# Designing a helical minibinder for a FlgN family protein

The target is a FlgN family protein from Anaerovibrio, and the sequence used may cover just one domain.

Target sequence: MKDIIDILRQQLVLLRRLLELAKAQQEKLVQTDAEAARKLSAEMEPLMIDIGSLDKRKDEIMAENHIRNLSEWLEDQSNSPDKVVLHTLLIKQDKILQELKDVNSRNMQFLDRHSKFIDYSINVMTQTSAGVTYGTPGDNGGMPVQGRKMFDTGV

Starting binder, 64 residues: MSKRLKKRYKRMLKVVERLKESGNEELAKKLAEVMDGVFEVDRLLEEQQKLINKILGKEKEEEE

Backbone model:
């Protein structure tokens, strides 16, 4: 029981840090700052590796003790201070994982919207490269946003 | 979610190649950098979701 408590405490520290970084990444994705979002992903990756390694160690301890489901196993244990601590840690872990899942799902949605904008922008530039000015019908012949109309001259 | 992003990524790679072939190397480079960044963020978000779901599934029986 104490080995699993130690693992869960270490995972909670890493999960809280990961959640902080995921929330910061959300702000950068809303601001369309993809480079900052990429840097935050680089900070998250070692935390994810460490969380995964701790989870594997927990699985090994559970297998050695024939524990299939930790929450169900814990309910069958005699009341003790360690049982109370482990129960509290499992509740905290569940809460932070659900919050992280929600933040991560929103970040996926923001990234999808960002890529749609990039795709649309490239379609406009590609059509402008073909000599058709479609996206800015109200501008004069100068077309200030058409600093890229030289694409055709590069062919 | 990422399935639509993968389709856009593949389309964008074709555009990068056309830009290189037409001599627009600076724009091709910038587009490739932006799309690599987007794909890297997406890859890590997917790995993160898999890790979260794996740990959540073990602590509670999978929902039906």
């Amino acid at each position: 029981m104490k080995d699993i408590i130690d693992i869960l405490r270490q995972q909670l520290v890493l999960l809280r840090r990961l959640l902080e970084l995921a929330k910061a990444q959300q702000e950068k994705l809303v601001q369309t700052d993809a480079e900052a979002a990429r840097k935050l992903s680089a900070e998250m990756e070692p935390l994810m590796i460490d969380i995964g390694s701790l989870d594997k160690r927990k699985d090994e301890i559970m297998a050695e003790n024939h524990i299939r489901n930790l929450s169900e196993w814990l309910e069958d244990q005699s009341n003790s201070p360690d049982k109370v601590v482990l129960h509290t840690l499992l509740i905290k872990q569940d809460k932070i994982l659900q919050e992280l899942k929600d933040v991560n799902s929103r970040n996926m949605q923001f990234l999808d919207r960002h890529s749609k904008f990039i795709d649309y922008s490239i379609n406009v530039m590609t059509q402008t490269s073909a000599g058709v000015t479609y996206g800015t019908p109200g501008d004069n012949g100068g077309m200030p946003v058409q600093g890229r109309k030289m694409f055709d001259t590069g062919v | 979610m990422s399935k639509r992003l993968k389709k856009r990524y593949k389309r964008m790679l074709k555009v990068v190649e056309r830009l290189k072939e037409s001599g627009n190397e600076e724009l091709a480079k910038k587009l490739a950098e932006v799309m690599d960044g987007v794909f890297e963020v997406d890859r890590l978000l997917e790995e993160q979701q898999k890790l979260i779901n794996k740990i959540l599934g073990k602590e509670k029986e999978e929902e039906e």

The site is mostly helical. It mixes nonpolar target residues such as Met48, Leu97, Leu111 and Ile122 with charged ones such as Glu45, Lys101 and Asp119. The binder lies against it with two helices.

Every structure here, and every effect on binding, comes from computation rather than experiment. Each trial makes replacements in the baseline, the best design so far. Replaced residues belong to the binder, and the partners they contact belong to the target.

Trial 1. Changing methionine 12 to phenylalanine and isoleucine 52 to lysine is predicted to diminish binding sharply, so the baseline stays. Met12, in the first helix, lay against Ile118, Asp119 and Ile122. Ile52, in the second, lay against Leu97, Leu100 and Lys101. The variant has no reliable bound structure, but a positive charge among leucines and beside another lysine is plausibly costly.

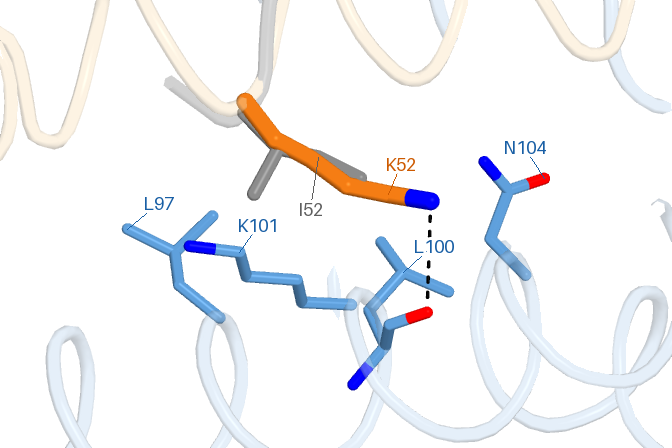
Isoleucine 52 to lysine near Leu97, Leu100 and Lys101, with the old side chain gray, the new one orange and target residues blue. In every panel, a dashed line is a polar contact in that particular model; a bond that most other predictions lack is treated as absent in the text.

Trial 2. With methionine 12 to phenylalanine and aspartate 36 to glutamate, predicted affinity is essentially unchanged, and neither is kept. Phe12 meets the same partners as methionine, while position 36 has no lasting contact. Since the ring is tolerated here, Lys52 is the likelier culprit in trial 1.

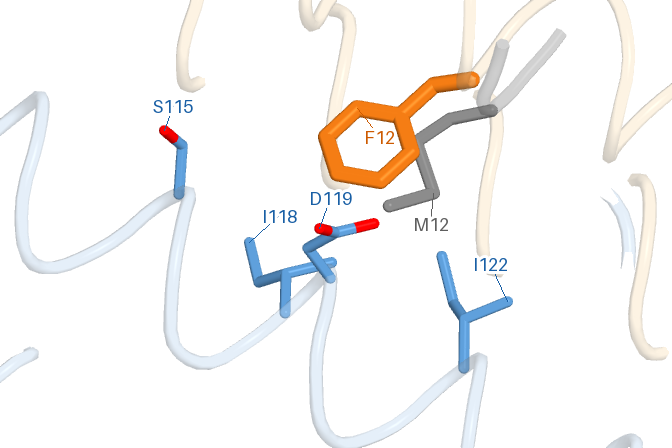
Methionine 12 to phenylalanine beside the target's Ile118, Asp119 and Ile122.

Trial 3. Together, valine 15 to serine, valine 38 to glutamate and leucine 44 to lysine are expected to enhance affinity, and this becomes the baseline. Ser15 trades contact with Ile122 for a hydrogen bond to Asp119. In the second helix, Glu38 keeps valine's contact with Leu111 and adds a hydrogen bond to His114. Lys44 stays against Ser41 and forms a salt bridge with Glu45. Each new side chain finds a polar partner, which may explain the gain, though their shares cannot be separated.

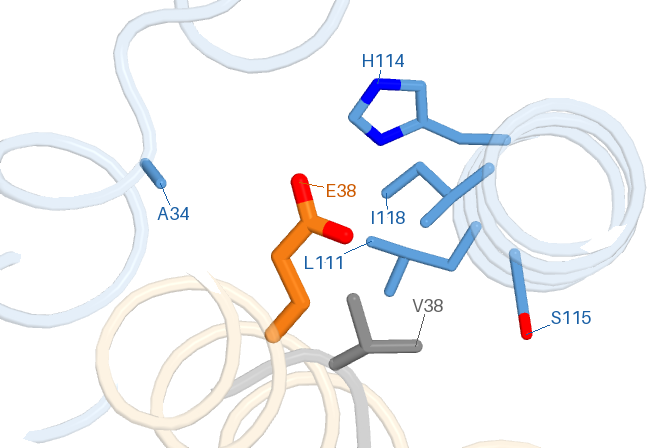
Valine 38 to glutamate near the target's Leu111, His114 and Ser115.

Trial 4. The combination of arginine 8 to leucine, asparagine 24 to glutamate and glutamate 47 to lysine ranks worse and is dropped. Arg8, in the first helix, rested on Leu111 and hydrogen-bonded to its backbone, whereas leucine reaches only Ser115. Position 24, in the loop, remains free of steady contacts. Lys47 gains a salt bridge with Glu45, which perhaps cannot make up for losing Leu111.

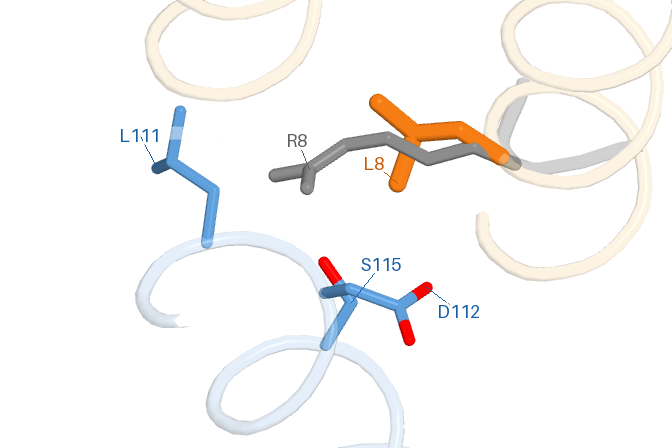
Arginine 8 to leucine near the target's Leu111, Asp112 and Ser115.

Trial 5. Replacing leucine 27 with phenylalanine, leucine 45 with phenylalanine and lysine 54 with arginine is computed to be unfavorable, so the baseline holds. Position 27 still touches Met125, and Arg54 gains a salt bridge with Asp55. Leu45, midway along the second helix, sat against Asn104, Asn107 and Met108. The ring also reaches Gln25, Leu29 and Leu111, but the binder's Gln48 loses its hydrogen bond to Asn104. The added bulk may disturb the fit nearby.

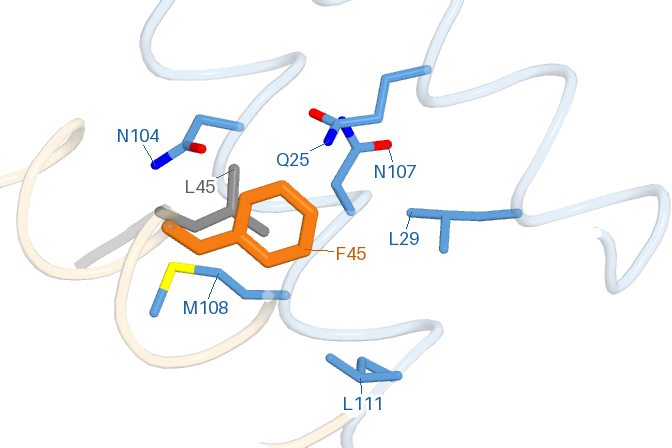
Leucine 45 to phenylalanine among the target's Gln25, Leu29, Asn104 and Met108.

Trial 6. A variant with arginine 8 to phenylalanine and glutamate 61 to leucine is predicted to bind more tightly and becomes the baseline. Phe8 gives up arginine's backbone hydrogen bond but covers both Leu111 and Ser115. Leu61, near the binder's end, only grazes Asn69. The ring is the likelier contributor, since it retains the nonpolar contact with Leu111 that leucine lost in trial 4.

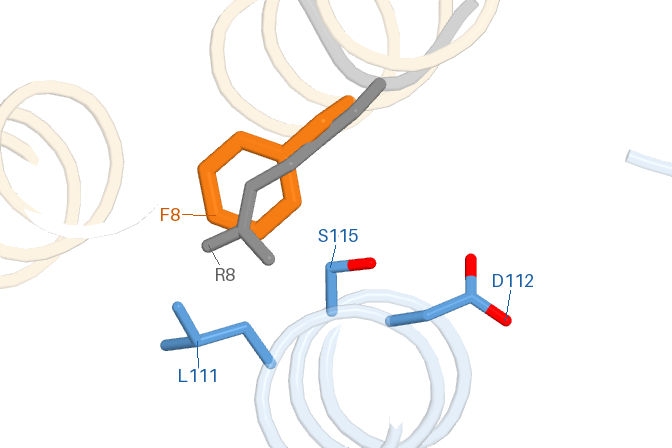
Arginine 8 to phenylalanine beside the target's Leu111 and Ser115.

Trial 7. Asparagine 24 to tyrosine with glutamate 40 to tryptophan ranks about level and is not adopted. Tyr24 newly reaches Met125 from the loop, and Trp40 adds Ser41 to the existing contact with Arg38. Extra aromatic surface here brings no net predicted benefit.

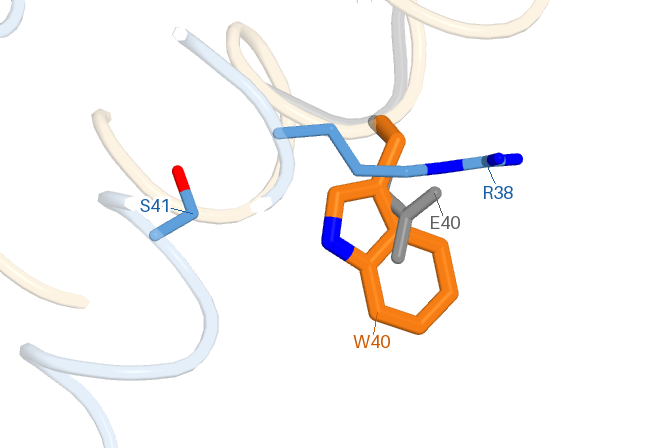
Glutamate 40 to tryptophan beside the target's Arg38 and Ser41.

Trial 8. Changing leucine 19 to phenylalanine, leucine 31 to isoleucine and leucine 56 to isoleucine is expected to reduce affinity greatly, and the baseline stands. Position 19 leaves Ile122 and merely brushes Thr126. Position 31 shifts from Ile118 to Ile122, and position 56 keeps Leu97 but exchanges Gln98 for Lys101. All remain nonpolar, so shape may matter. Isoleucine branches close to the backbone and suits helices less well than leucine.

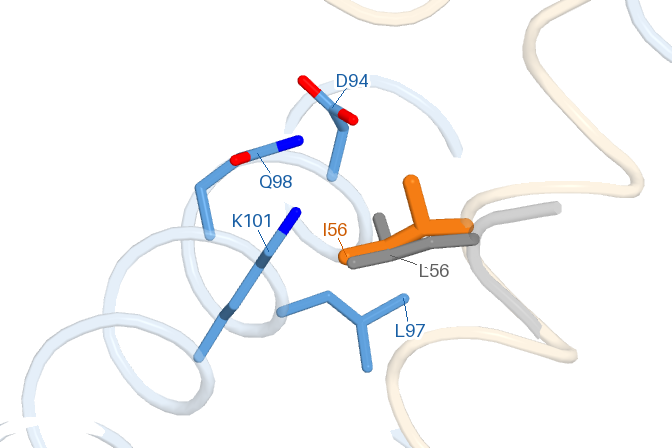
Leucine 56 to isoleucine near the target's Leu97, Gln98 and Lys101.

Trial 9. With serine 15 to asparagine, isoleucine 52 to phenylalanine and leucine 56 to valine, the design ranks far worse and is discarded. Ser15 had only light contacts, while Ile52 and Leu56 both rested on Leu97. No dependable complex emerges for comparison. A ring may crowd the space at 52, although valine's branching at 56 could also contribute.

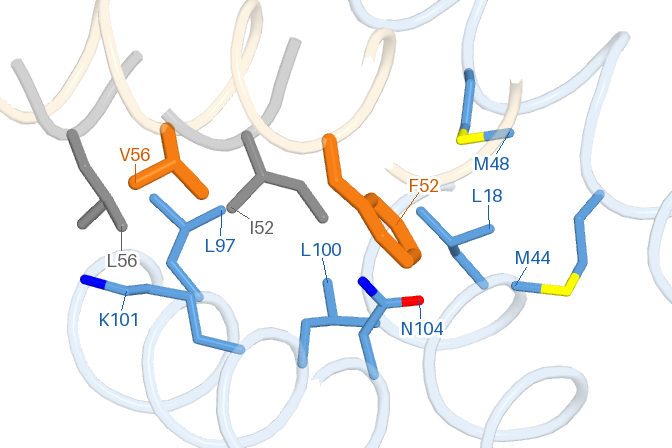
Isoleucine 52 to phenylalanine and leucine 56 to valine near the target's Leu97, Leu100 and Lys101.

Trial 10. Serine 15 to glycine plus leucine 45 to phenylalanine is predicted to bind more weakly, so neither is retained. Of serine's light contacts with Ile118, Asp119 and Ile122, only the last survives. Phe45 again spreads toward Gln25 and Leu29, and the binder's Lys44 leaves Ser41. The repeat casts suspicion on the ring, but glycine also tends to destabilize helices.

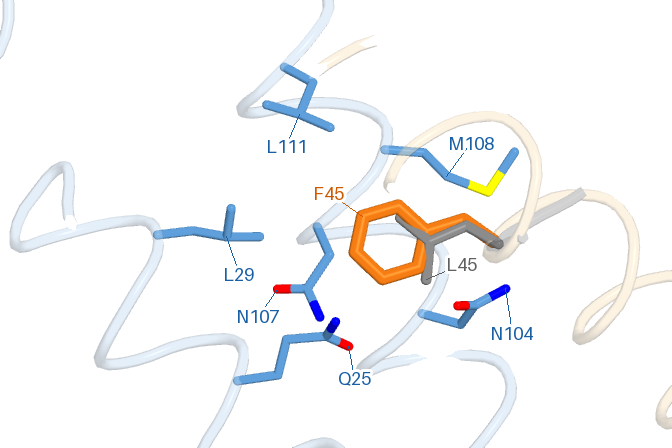
Leucine 45 to phenylalanine near the target's Gln25, Leu29, Asn107 and Leu111.

Trial 11. The set glutamate 40 to aspartate, leucine 45 to histidine and isoleucine 55 to methionine is computed to be strongly unfavorable and is set aside. Glu40 had touched Arg38, and Ile55 had touched Asp55 and Leu97. The variant cannot be placed with confidence. Burying a polar ring where Leu45 met Asn104, Asn107 and Met108 is one possible cause.

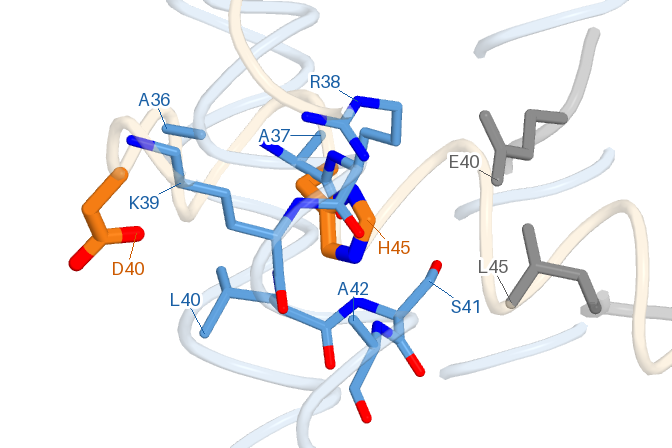
Leucine 45 to histidine and glutamate 40 to aspartate, overlaid on the earlier design's pose, with the target's Ala37, Arg38 and Ser41.

Trial 12. Serine 22 to valine and glutamate 62 to aspartate leave predicted binding much as it was, and the baseline remains. Val22, late in the first helix, touches Thr126 as serine did. The shorter Asp62 loses contact with Asn69, suggesting that this peripheral contact matters little.

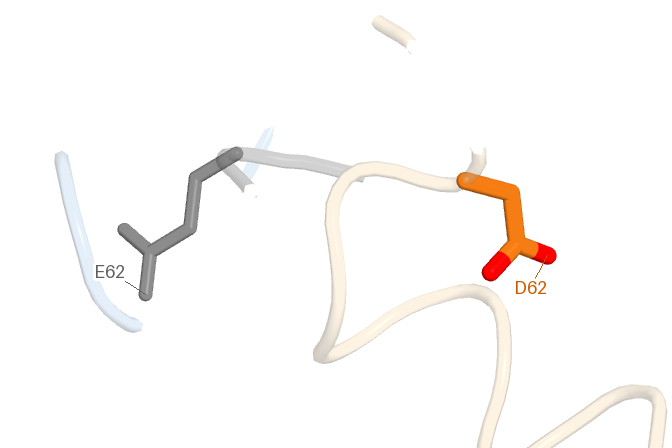
Glutamate 62 to aspartate, with the old binder overlaid on the new pose and no target residue near enough to show.

Trial 13. Combining asparagine 53 to tryptophan, leucine 56 to glutamate and glutamate 62 to methionine is computed to be roughly neutral, and none is kept. Trp53 loses asparagine's hydrogen bond to Lys101, and Met62 still touches Asn69. Glu56 leaves Leu97 and Gln98 and forms a salt bridge with Lys101, though it sits near the like-charged Asp94. These changes may offset one another, so position 56 apparently need not be nonpolar.

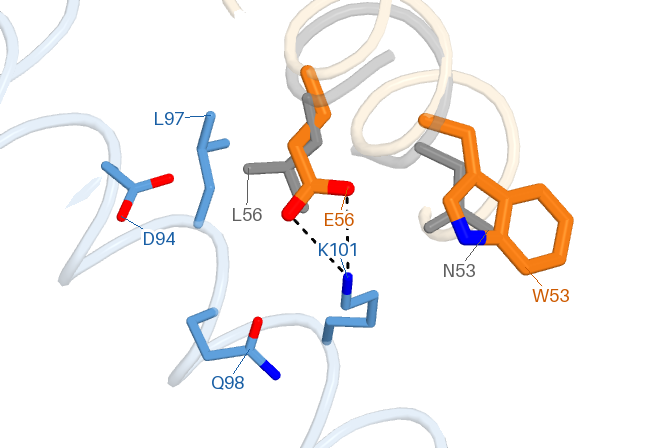
Leucine 56 to glutamate and asparagine 53 to tryptophan near the target's Asp94, Leu97 and Lys101.

Trial 14. Lysine 58 to arginine with leucine 61 to arginine has little expected effect on affinity, so the baseline continues. Lys58's salt bridges with Asp55 and Asp59 disappear, as does Leu61's faint contact with Asn69. Charge pairs near the helix end may be exposed enough that water competes for them.

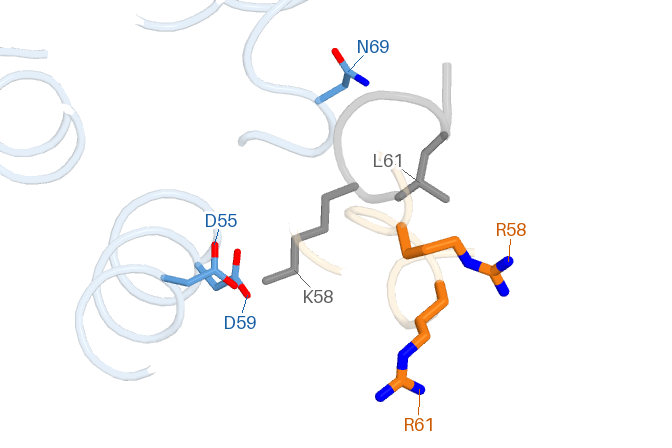
Lysine 58 to arginine and leucine 61 to arginine near the target's Asp55, Asp59 and Asn69.

Trial 15. Changing glutamate 38 to arginine, lysine 58 to arginine and glutamate 62 to phenylalanine is predicted to diminish binding, and the variant is dropped. Positions 58 and 62 lose contacts that seemed dispensable earlier. Arg38 keeps Leu111 and His114 and adds hydrogen bonds to Ser115 and the Leu111 backbone. However, the binder's Phe8 leaves Leu111 and its Arg4 leaves Met108, so the longer side chain may displace the first helix.

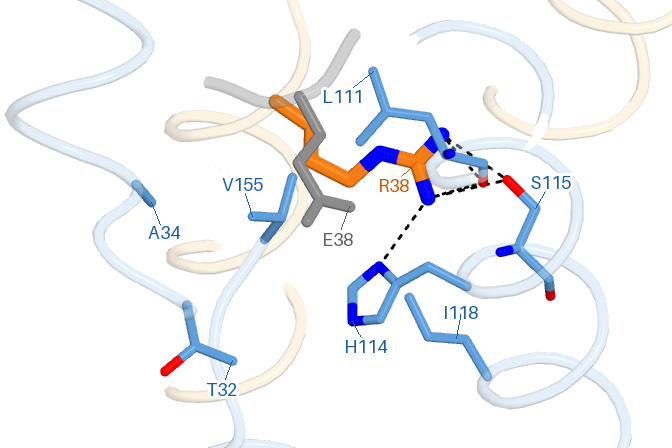
Glutamate 38 to arginine among the target's Leu111, His114 and Ser115.

Trial 16. Lysine 6 to arginine, lysine 14 to arginine and glutamine 48 to leucine together rank about the same and are not carried forward. Position 6 has no steady partner, while Arg14 gains a salt bridge with Asp119. Leu48, in the second helix, trades a hydrogen bond to Asn104 for packing against Leu18, Leu100 and Asn104, and keeps Met48. This mixed pocket seems to accept either chemistry.

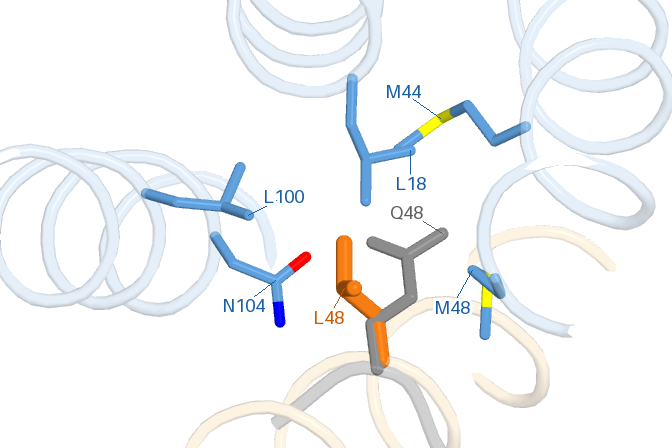
Glutamine 48 to leucine among the target's Leu18, Met48, Leu100 and Asn104.

Trial 17. With lysine 14 to arginine, lysine 44 to isoleucine and leucine 45 to isoleucine, predicted affinity barely moves, and the baseline is retained. Arg14 again pairs with Asp119. Ile44 exchanges the Glu45 salt bridge for packing on Glu45 and Met48. Ile45 holds Asn104 and Met108 but loses Asn107, suggesting that an aliphatic side chain of leucine's size is sufficient.

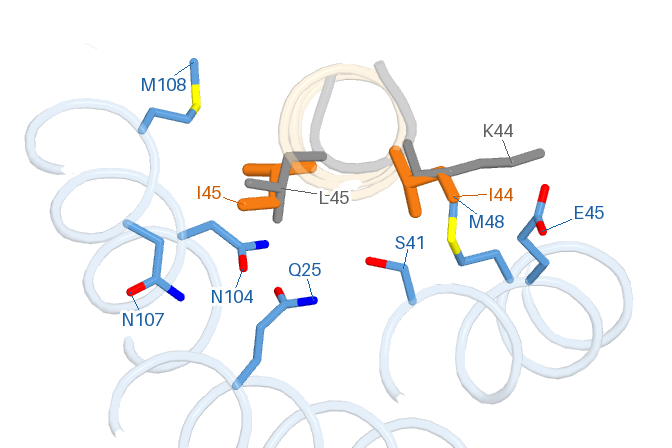
Leucine 45 to isoleucine and lysine 44 to isoleucine near the target's Glu45, Met48, Asn104 and Met108.

Trial 18. Arginine 11 to isoleucine, isoleucine 55 to methionine and glutamate 63 to aspartate are jointly predicted to boost binding, giving a new baseline. Arg11, in the first helix, formed a salt bridge with Asp112 and a hydrogen bond to Ser115, but lay near the like-charged Lys116. Ile11 simply rests on Ser115 and Asp119, and the binder's Arg4 takes over Asp112. Met55 adds the target's Ile51 to its contacts with Asp55 and Leu97, while position 63 has no steady partner. Reduced repulsion and fuller packing may both help, and Met55 now looks an unlikely sole cause of the loss in trial 11.

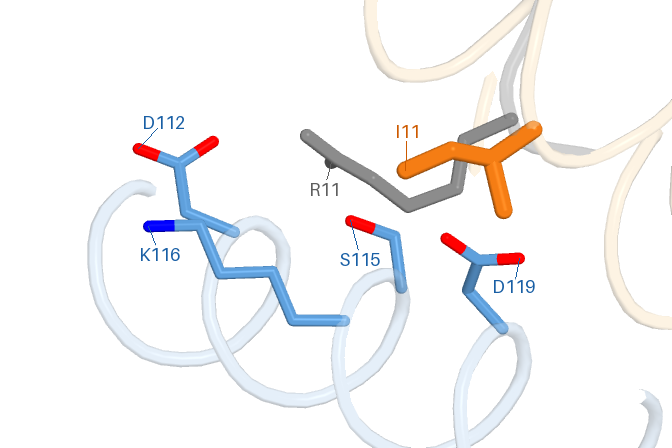
Arginine 11 to isoleucine near the target's Asp112, Ser115, Lys116 and Asp119.

The best design overall is that of trial 18, which also carries the replacements from trials 3 and 6. It ranks far better than the start, with a confidently predicted interface.

Final sequence: MSKRLKKFYKIMLKSVERLKESGNEELAKKLAEVMDGEFEVDRKLEEQQKLINKMLGKEKLEDE

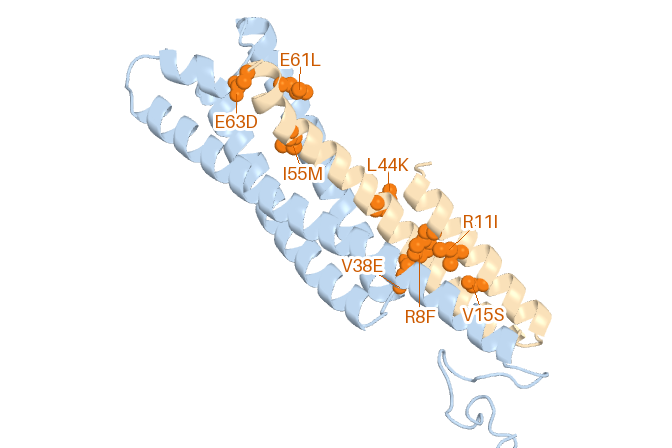
The final complex, with the target pale blue, the binder pale orange and side chains that differ from the start as orange spheres.

The predictions favor a binder whose second helix sets medium-sized nonpolar side chains along the target. These are isoleucine at 52 against Leu97 and Leu100, leucine or isoleucine at 45 against Asn104 and Met108, and methionine at 55 against Ile51 and Leu97. At the other end of the site, they favor Phe8 on Leu111, Ile11 on Ser115, and Leu19 and Leu31 around Ile122. Among polar residues, the favored design pairs Glu38 with His114, Lys44 with Glu45 and Arg4 with Asp112. Positions 44, 48 and 58 appear more forgiving.

The predictions disfavor rings at 45, lysine or phenylalanine at 52, arginine at 38, leucine at 8, and isoleucine or valine at 56. All of these came with other replacements, so each warning is an inference. Throughout, a close fit appears to count for more than extra bulk or peripheral salt bridges.